# Reviewing a minibinder against a thioredoxin-like protein

The target, a thioredoxin-like protein from Agaricomycotina: MPMSVYRSEKDGAWESIERRFEGMPLIVFSKTYCPYSRRAKALLASYNLSPAATIVEVDLRDDGDLIKHILTRLTGRGTFPNAILNGVSIGGSDDLHSLHAQGRLQEIIENAGIHTDGG

The starting design, a 75-residue minibinder: MTEEELLAALAKGDGSDDWILWAYLIFMMFKRERELEERLARTTDPEEREEIIDEILELREDIKRAGEALRRARQ

Computed backbone of the complex, before any changes:
């Protein structure tokens, strides 16, 4: 068997996994009681996103500490909110508001394949 | 949990929101492991290699913990 056939099969499996997550391009890890989390969610909602951001409220979960540990390993950020766009952290509340103030947040979101109508 | 186990779980159909979250986090950790393994393959400094190996081993333990969480989310 050619080497390209074996790599193609493995790449196809990864592509299948990635496709399952195409409907969740933006995930916001949040705490319900945190003012920064609330402000970040409100800012993102002001863009009228389609698809909407997936919100994970870690304070409502028994496994929240494990989620925080994993996010810290993967993103270097152990605080909330943490907005993940196509698998890459675009920051917390201050980062999102800075991007918004610069006029860059809408473009970043749209380049990720999310429709916006506001901001 | 292995990449094959994740693929098999995804092929079985729908999961809860909790299940999808854990599958997502496991996928991100497999990507990081692949990056670390590639970095290790091109690293010759013994001290740097040891650091990369330690990071891989810690990541594998986190993947194991996340796999347990995924299984609980499917029950």
């Amino acid at each position: 068997m050619p080497m390209s056939v074996y790599r193609s099969e493995k790449d196809g499996a990864w592509e299948s996994i990635e496709r399952r997550f195409e409907g969740m391009p933006l995930i916001v890890f949040s705490k319900t009681y945190c003012p920064y989390s609330r402000r970040a969610k409100a800012l993102l909602a002001s863009y009228n996103l389609s698809p909407a951001a997936t919100i994970v409220e870690v304070d409502l979960r028994d496994d929240g500490d494990l989620i925080k540990h994993i996010l810290t390993r993967l993103t270097g950020r152990g605080t909330f909110p943490n907005a993940i766009l196509n698998g890459v952290s675009i920051g917390g509340s201050d980062d999102l508001h800075s991007l918004h103030a610069q006029g860059r947040l809408q473009e970043i979101i749209e380049n990720a394949g999310i429709h916006t109508d506001g901001g | 949990m292995t990449e094959e186990e994740l693929l098999a779980a995804l092929a079985k159909g729908d999961g809860s929101d909790d299940w999808i979250l854990w599958a997502y986090l496991i996928f991100m950790m497999f990507k990081r492991e692949r990056e670390l393994e590639e970095r290790l393959a091109r690293t010759t400094d013994p001290e740097e290699r040891e650091e990369i190996i330690d990071e891989i081993l810690e990541l594998r333990e986190d993947i194991k913990r996340a796999g347990e969480a995924l299984r609980r989310a499917r029950q």

The site on the target is a largely hydrophobic surface, running from Trp14, Ile17 and Phe21 across strand residues Ile27, Phe29 and Val56 to Leu66, Ile70 and Leu74. Arg20, Arg61, Asp63 and Arg73 add charge. The binder lays its second helix across this surface, with its first helix near the target's Trp14 and its third near the target's Arg73.

Every structure here is computed, and binding is judged from those models rather than measured. Each round makes one swap in the binder's best design so far, the incumbent.

## Round 1: K31R

One would expect the K31R variant to bind about as tightly as the incumbent, here the starting design. The binder's Lys31, on helix 2, has no steady target contact, whereas arginine hydrogen-bonds to the backbone of the target's Gly87. The new bond may only repay the cost of fixing a flexible side chain. Lysine stays.

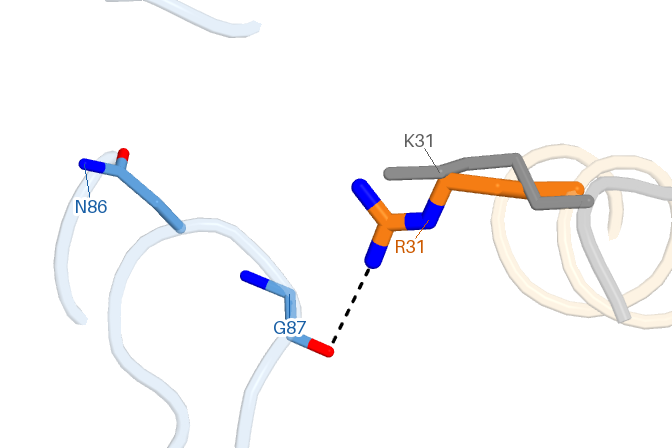
K31R beside the target's Asn86 and Gly87, with the old side chain gray, the new one orange and target residues blue. Only one of the repeated predictions is pictured each time, with dashes for its possible hydrogen bonds; only those that persist from model to model count as bonds in the text.

## Round 2: G15N

For G15N, the prediction is no real change from the incumbent. Neither glycine nor asparagine at this binder loop position holds a target contact. Elsewhere, the binder's Glu3 and Glu4 gain polar links to the target's Lys10 and Tyr6, with no evident benefit. Glycine is kept.

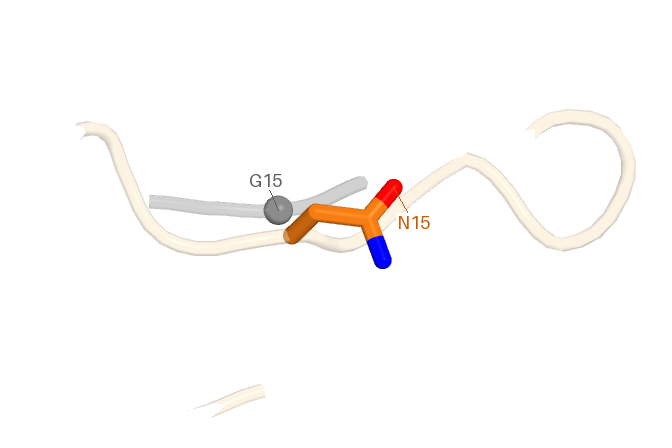
G15N, with no target residue near enough to draw.

## Round 3: G13A

With G13A, the binder is predicted to track the incumbent closely. Glycine and alanine in this loop both just graze the target's Arg20, so the added methyl seems to fit without contributing. The swap is set aside.

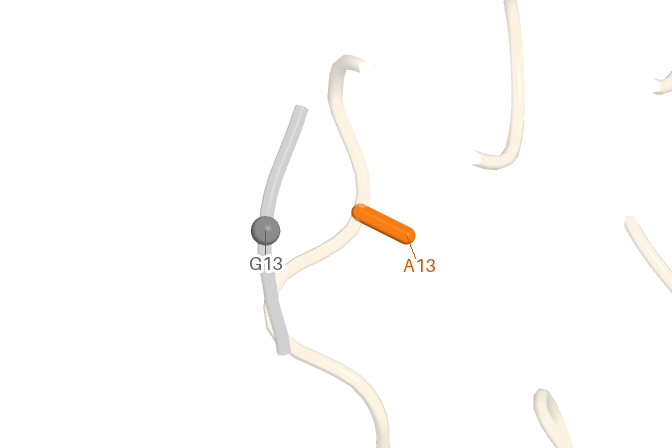
G13A, with no target residue within drawing range.

## Round 4: A66I

Introduced into the incumbent, A66I produces a large loss in predicted binding. The binder's Ala66, on helix 3, only brushes the target's Ile70, while isoleucine presses against it. The binder's Ala23 gains contact with the target's Phe21, but its Leu7, Phe27 and Arg65 lose the target's Ala13, Ile17 and Leu66, respectively. The branched side chain probably wedges into a tight space and shifts the binder. Alanine stays.

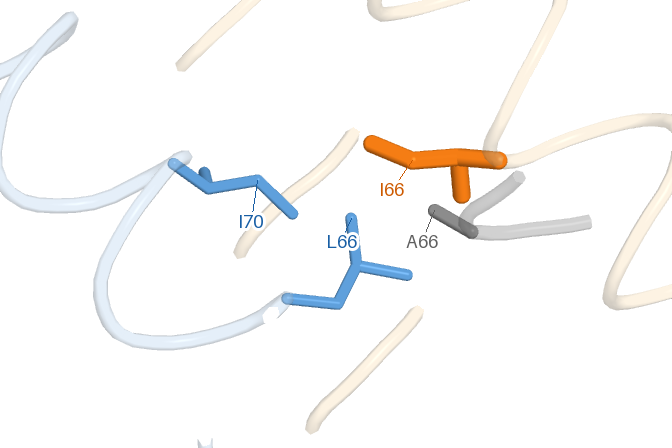
A66I with the target's Leu66 and Ile70.

## Round 5: E58Q

The E58Q variant is expected to bind about as well as the incumbent. On helix 3, the binder's Glu58 forms a salt bridge with the target's Arg73. Glutamine instead hydrogen-bonds to that arginine and lies against it, so the charge appears dispensable. The binder's Met28 also picks up the target's Ile84. Glutamate remains.

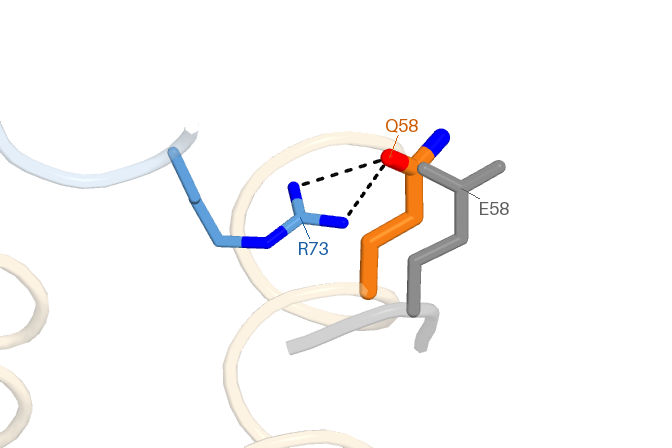
E58Q with the target's Arg73.

## Round 6: M29K

M29K registers as a large predicted regression from the incumbent. The binder's Met29, on helix 2, rests against the target's Ile70 and Leu74, and lysine keeps only Leu74. The likely cost is lost packing, together with a charge placed on a hydrophobic surface where water cannot easily stabilize it. Methionine stays.

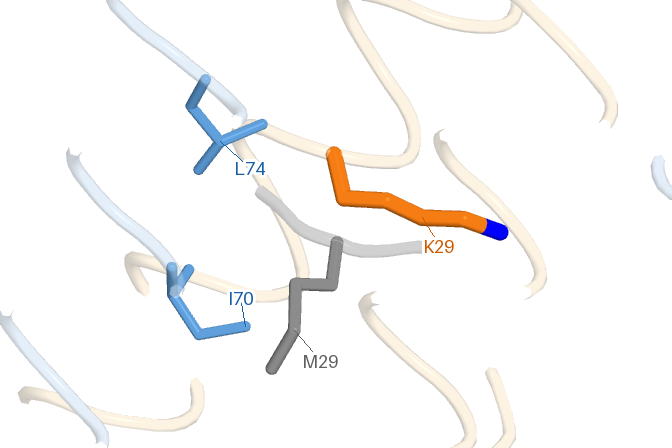
M29K with the target's Ile70 and Leu74.

## Round 7: L6F

With L6F in place, the binder is predicted to outbind the incumbent. The binder's Leu6, on helix 1, has no steady target contact. Phenylalanine lightly touches the target's Ile17, and the binder's Met28 gains the target's Ile84. A larger ring may help cover this hydrophobic edge, though such modest contacts do not fully explain the gain. L6F joins the incumbent.

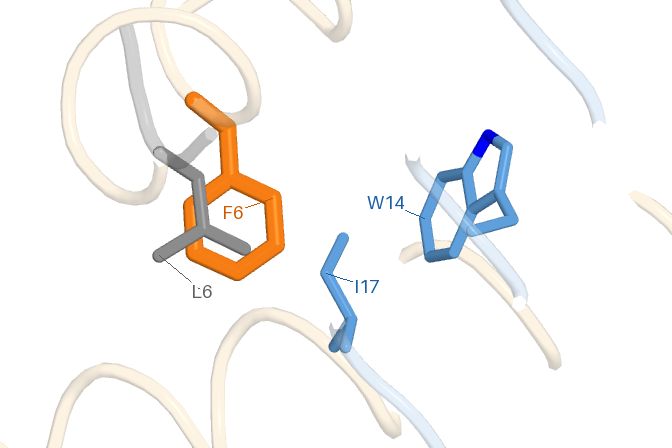
L6F with the target's Trp14 and Ile17.

## Round 8: R65Y

Added to the new incumbent, R65Y produces no net change in predicted binding. The binder's Arg65, on helix 3, leans on the target's Leu66, and tyrosine does the same. Either arginine's aliphatic stem or an aromatic ring apparently provides enough nonpolar surface. Arginine is retained.

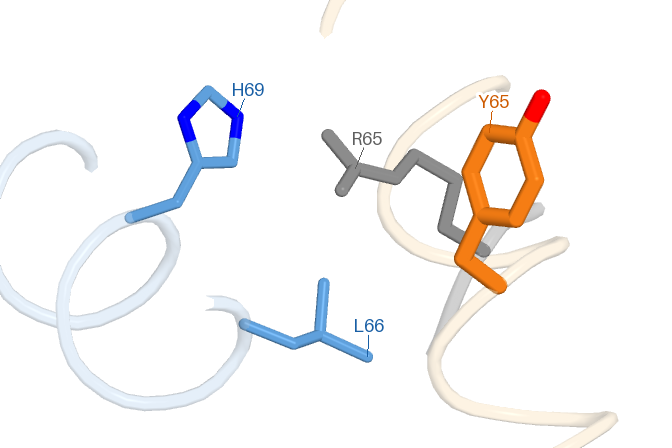
R65Y with the target's Leu66 and His69.

## Round 9: L10Y

One would expect L10Y to leave binding about where the incumbent has it. Leucine and tyrosine at this helix 1 position both sit against the target's Ile17. The binder's Leu7 loses its own contact with that residue, and its Met28 loses the target's Ile84. The ring seems to redistribute packing without improving it, and leucine stays.

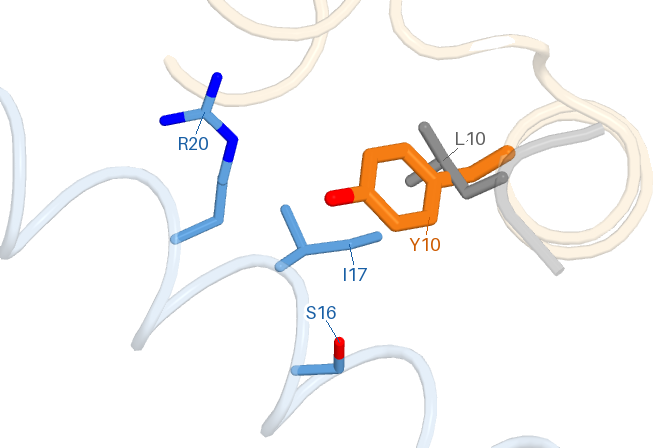
L10Y with the target's Ser16, Ile17 and Arg20.

## Round 10: I20M

The prediction for I20M is an improvement on the incumbent. The binder's Ile20, on helix 2, contacts the target's Met24, whereas methionine settles against the target's Phe21. A flexible, unbranched chain with a polarizable sulfur plausibly fits that ring better. The binder's Met28 loses the target's Ile84, so the gain does not need that contact. I20M is carried forward alongside L6F.

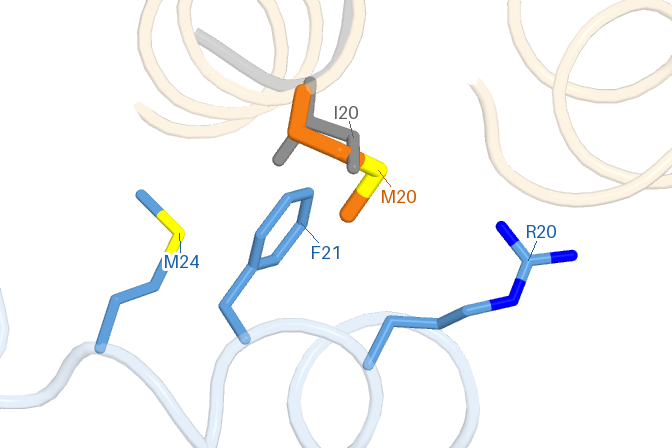
I20M with the target's Arg20, Phe21 and Met24.

## Round 11: E58D

Carrying E58D, the binder should stay level with the incumbent, according to the model. The shorter aspartate gives up the salt bridge and scarcely reaches the target's Arg73. Together with E58Q, this suggests the bridge adds little, perhaps because the binder's Asp62 also pairs with that arginine. Glu58 stays in the binder.

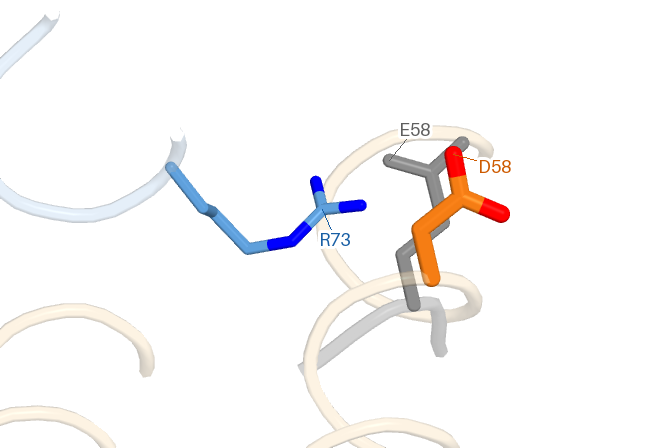
E58D with the target's Arg73.

## Round 12: A69L

A69L brings neither gain nor loss in predicted binding. The binder's Ala69, on helix 3, has no steady target contact, and leucine only skims the target's Asp63 and Leu66. There seems to be room for bulk here but little to grip. The swap is not adopted.

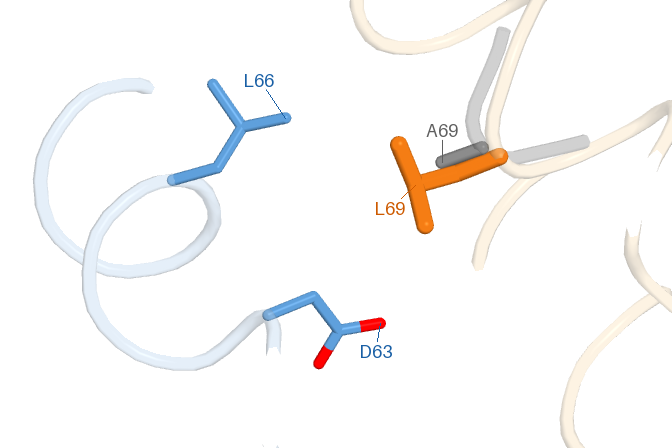
A69L with the target's Asp63 and Leu66.

## Round 13: G13M

The G13M variant is expected to bind more weakly than the incumbent. Methionine loses even the faint touch that the binder's Gly13 makes with the target's Arg20, which is too little to explain the drop. Since alanine is tolerated in round 3, the loop may accept a small side chain but be disturbed by a long one. Glycine stays.

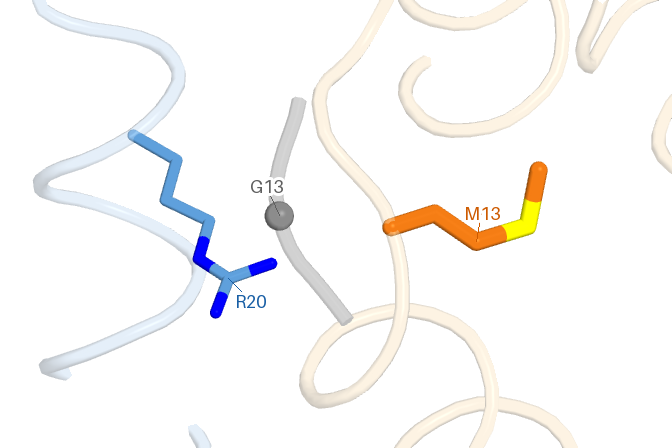
G13M with the target's Arg20.

## Round 14: D62E

For D62E, the computed result is a step back from the incumbent. The binder's Asp62, on helix 3, hydrogen-bonds to the target's His69 and both lies against and forms a salt bridge with its Arg73. Glutamate keeps all this and adds packing with His69.

Elsewhere, the binder's Met28 and Lys31 gain the target's Ile84 and Trp14, but its Leu59 loses the target's Arg73 and its Glu3 loses a hydrogen bond to the target's Trp14. The extra methylene may upset the spacing between the proteins. Aspartate is kept.

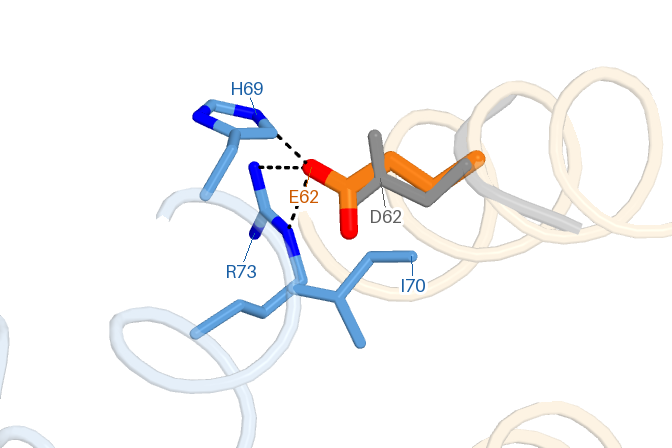
D62E with the target's His69, Ile70 and Arg73.

## Round 15: D18W

With D18W included, the binder is predicted to fall far behind the incumbent. The binder's Asp18, on helix 2, forms a salt bridge with the target's Arg61, while tryptophan merely rests against it. The binder's Phe6 and Leu7 gain packing, but its Glu3, Asp14 and Met20 lose their links to the target's Trp14, Arg20 and Phe21, respectively. Lost charge and added bulk may both contribute, and this swap cannot separate them. Aspartate stays.

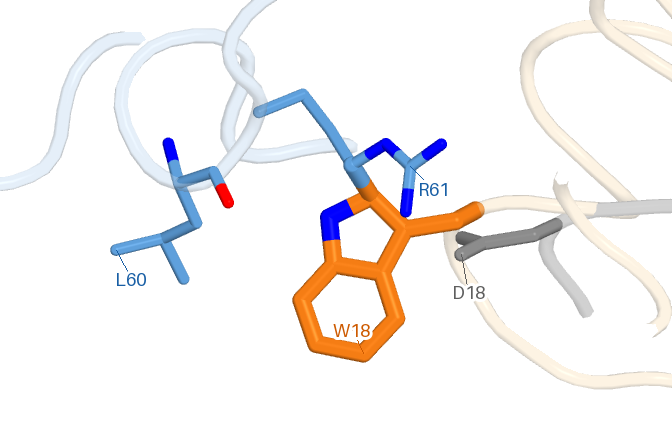
D18W with the target's Leu60 and Arg61.

## Round 16: F27L

Introduced into the incumbent, F27L leaves predicted binding essentially unchanged. The binder's Phe27, on helix 2, nestles among the target's Trp14, Ile17, Glu18 and Phe21. Leucine keeps all but Glu18, and the binder's Met28 regains the target's Ile84. Hydrophobic filling seems to matter more here than aromaticity. Phenylalanine remains.

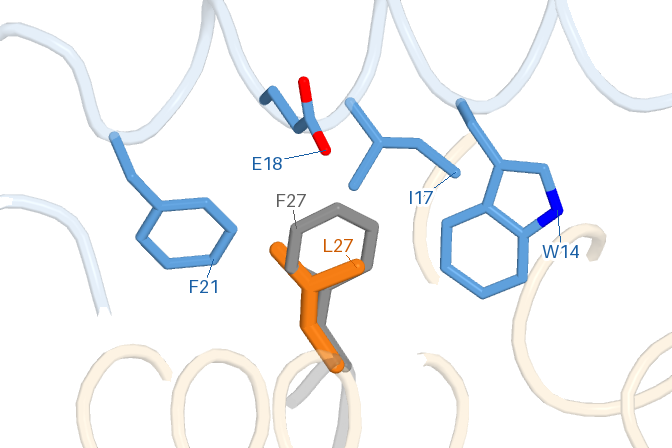
F27L with the target's Trp14, Ile17, Glu18 and Phe21.

## Round 17: A23L

One would expect the A23L variant to bind less tightly than the incumbent. Alanine and leucine at this helix 2 position both contact the target's Phe21, so the contacts alone give no explanation. If alanine already fills the gap, leucine would crowd the ring. Alanine stays.

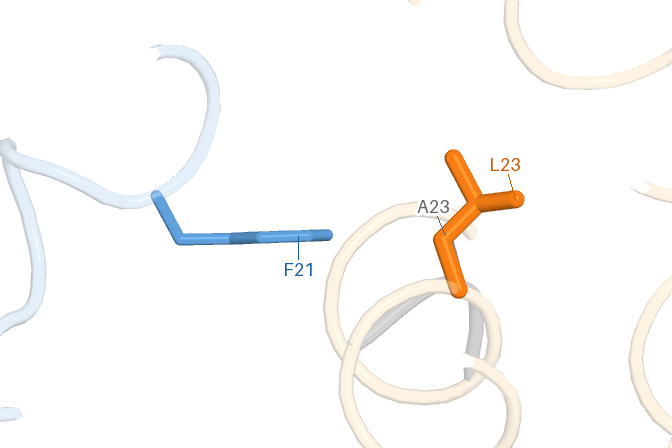
A23L with the target's Phe21.

## Round 18: L7N

L7N comes out as a predicted regression from the incumbent. The binder's Leu7, on helix 1, covers the target's Trp14 and Ile17, whereas asparagine only grazes Ile17. The binder's Lys31 gains contact with the target's Trp14, but its Glu3 loses a hydrogen bond there. A polar amide is probably poor cover for this hydrophobic patch. Leucine stays.

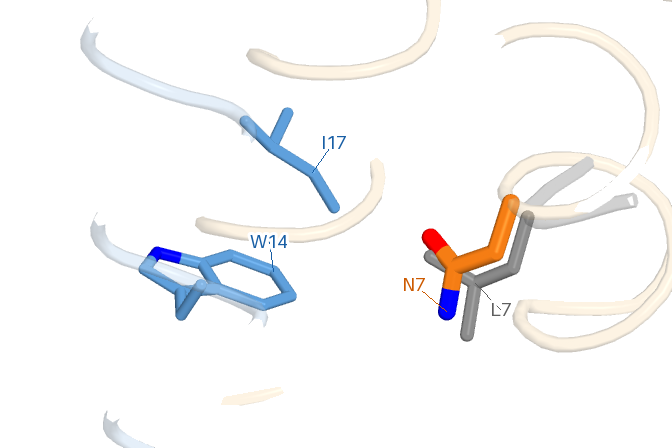
L7N with the target's Trp14 and Ile17.

## The resulting design

The best design overall carries L6F and I20M: MTEEEFLAALAKGDGSDDWMLWAYLIFMMFKRERELEERLARTTDPEEREEIIDEILELREDIKRAGEALRRARQ

It is predicted to bind better than the starting design, and its interface is modelled with confidence. In this model, the binder's Phe6 lies against the target's Trp14.

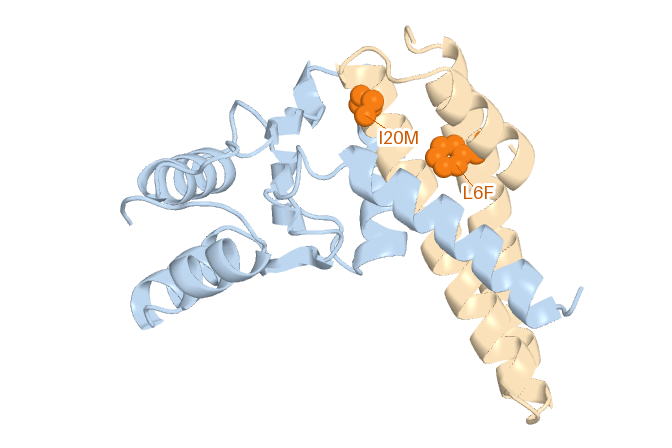
The final complex, with the target pale blue, the binder pale orange and the side chains changed from the start as orange spheres.

## What the target wants

The predictions favor close-fitting hydrophobic cover. Around the target's Trp14, Ile17 and Phe21, they prefer the binder's Phe6, Leu7 and Met20, and accept phenylalanine or leucine at binder position 27. Against the target's Ile70 and Leu74, they favor the binder's nonpolar Met29. The binder's Leu21, Trp22, Tyr24 and Met28 also form much of the modelled interface, but no swap tests them.

The predictions also favor short acidic side chains in the binder: Asp18 for the target's Arg61, and Asp62 for its His69 and Arg73. Binder position 58 is more forgiving, and positions 10, 15, 31, 65 and 69 tolerate the swaps tried without gaining from them.

They argue against added bulk at the binder's Ala23 and Ala66, a long side chain at its Gly13, and polar or charged replacements for its Leu7 and Met29. An added contact alone is a poor guide, so check what each swap displaces across the rest of the interface.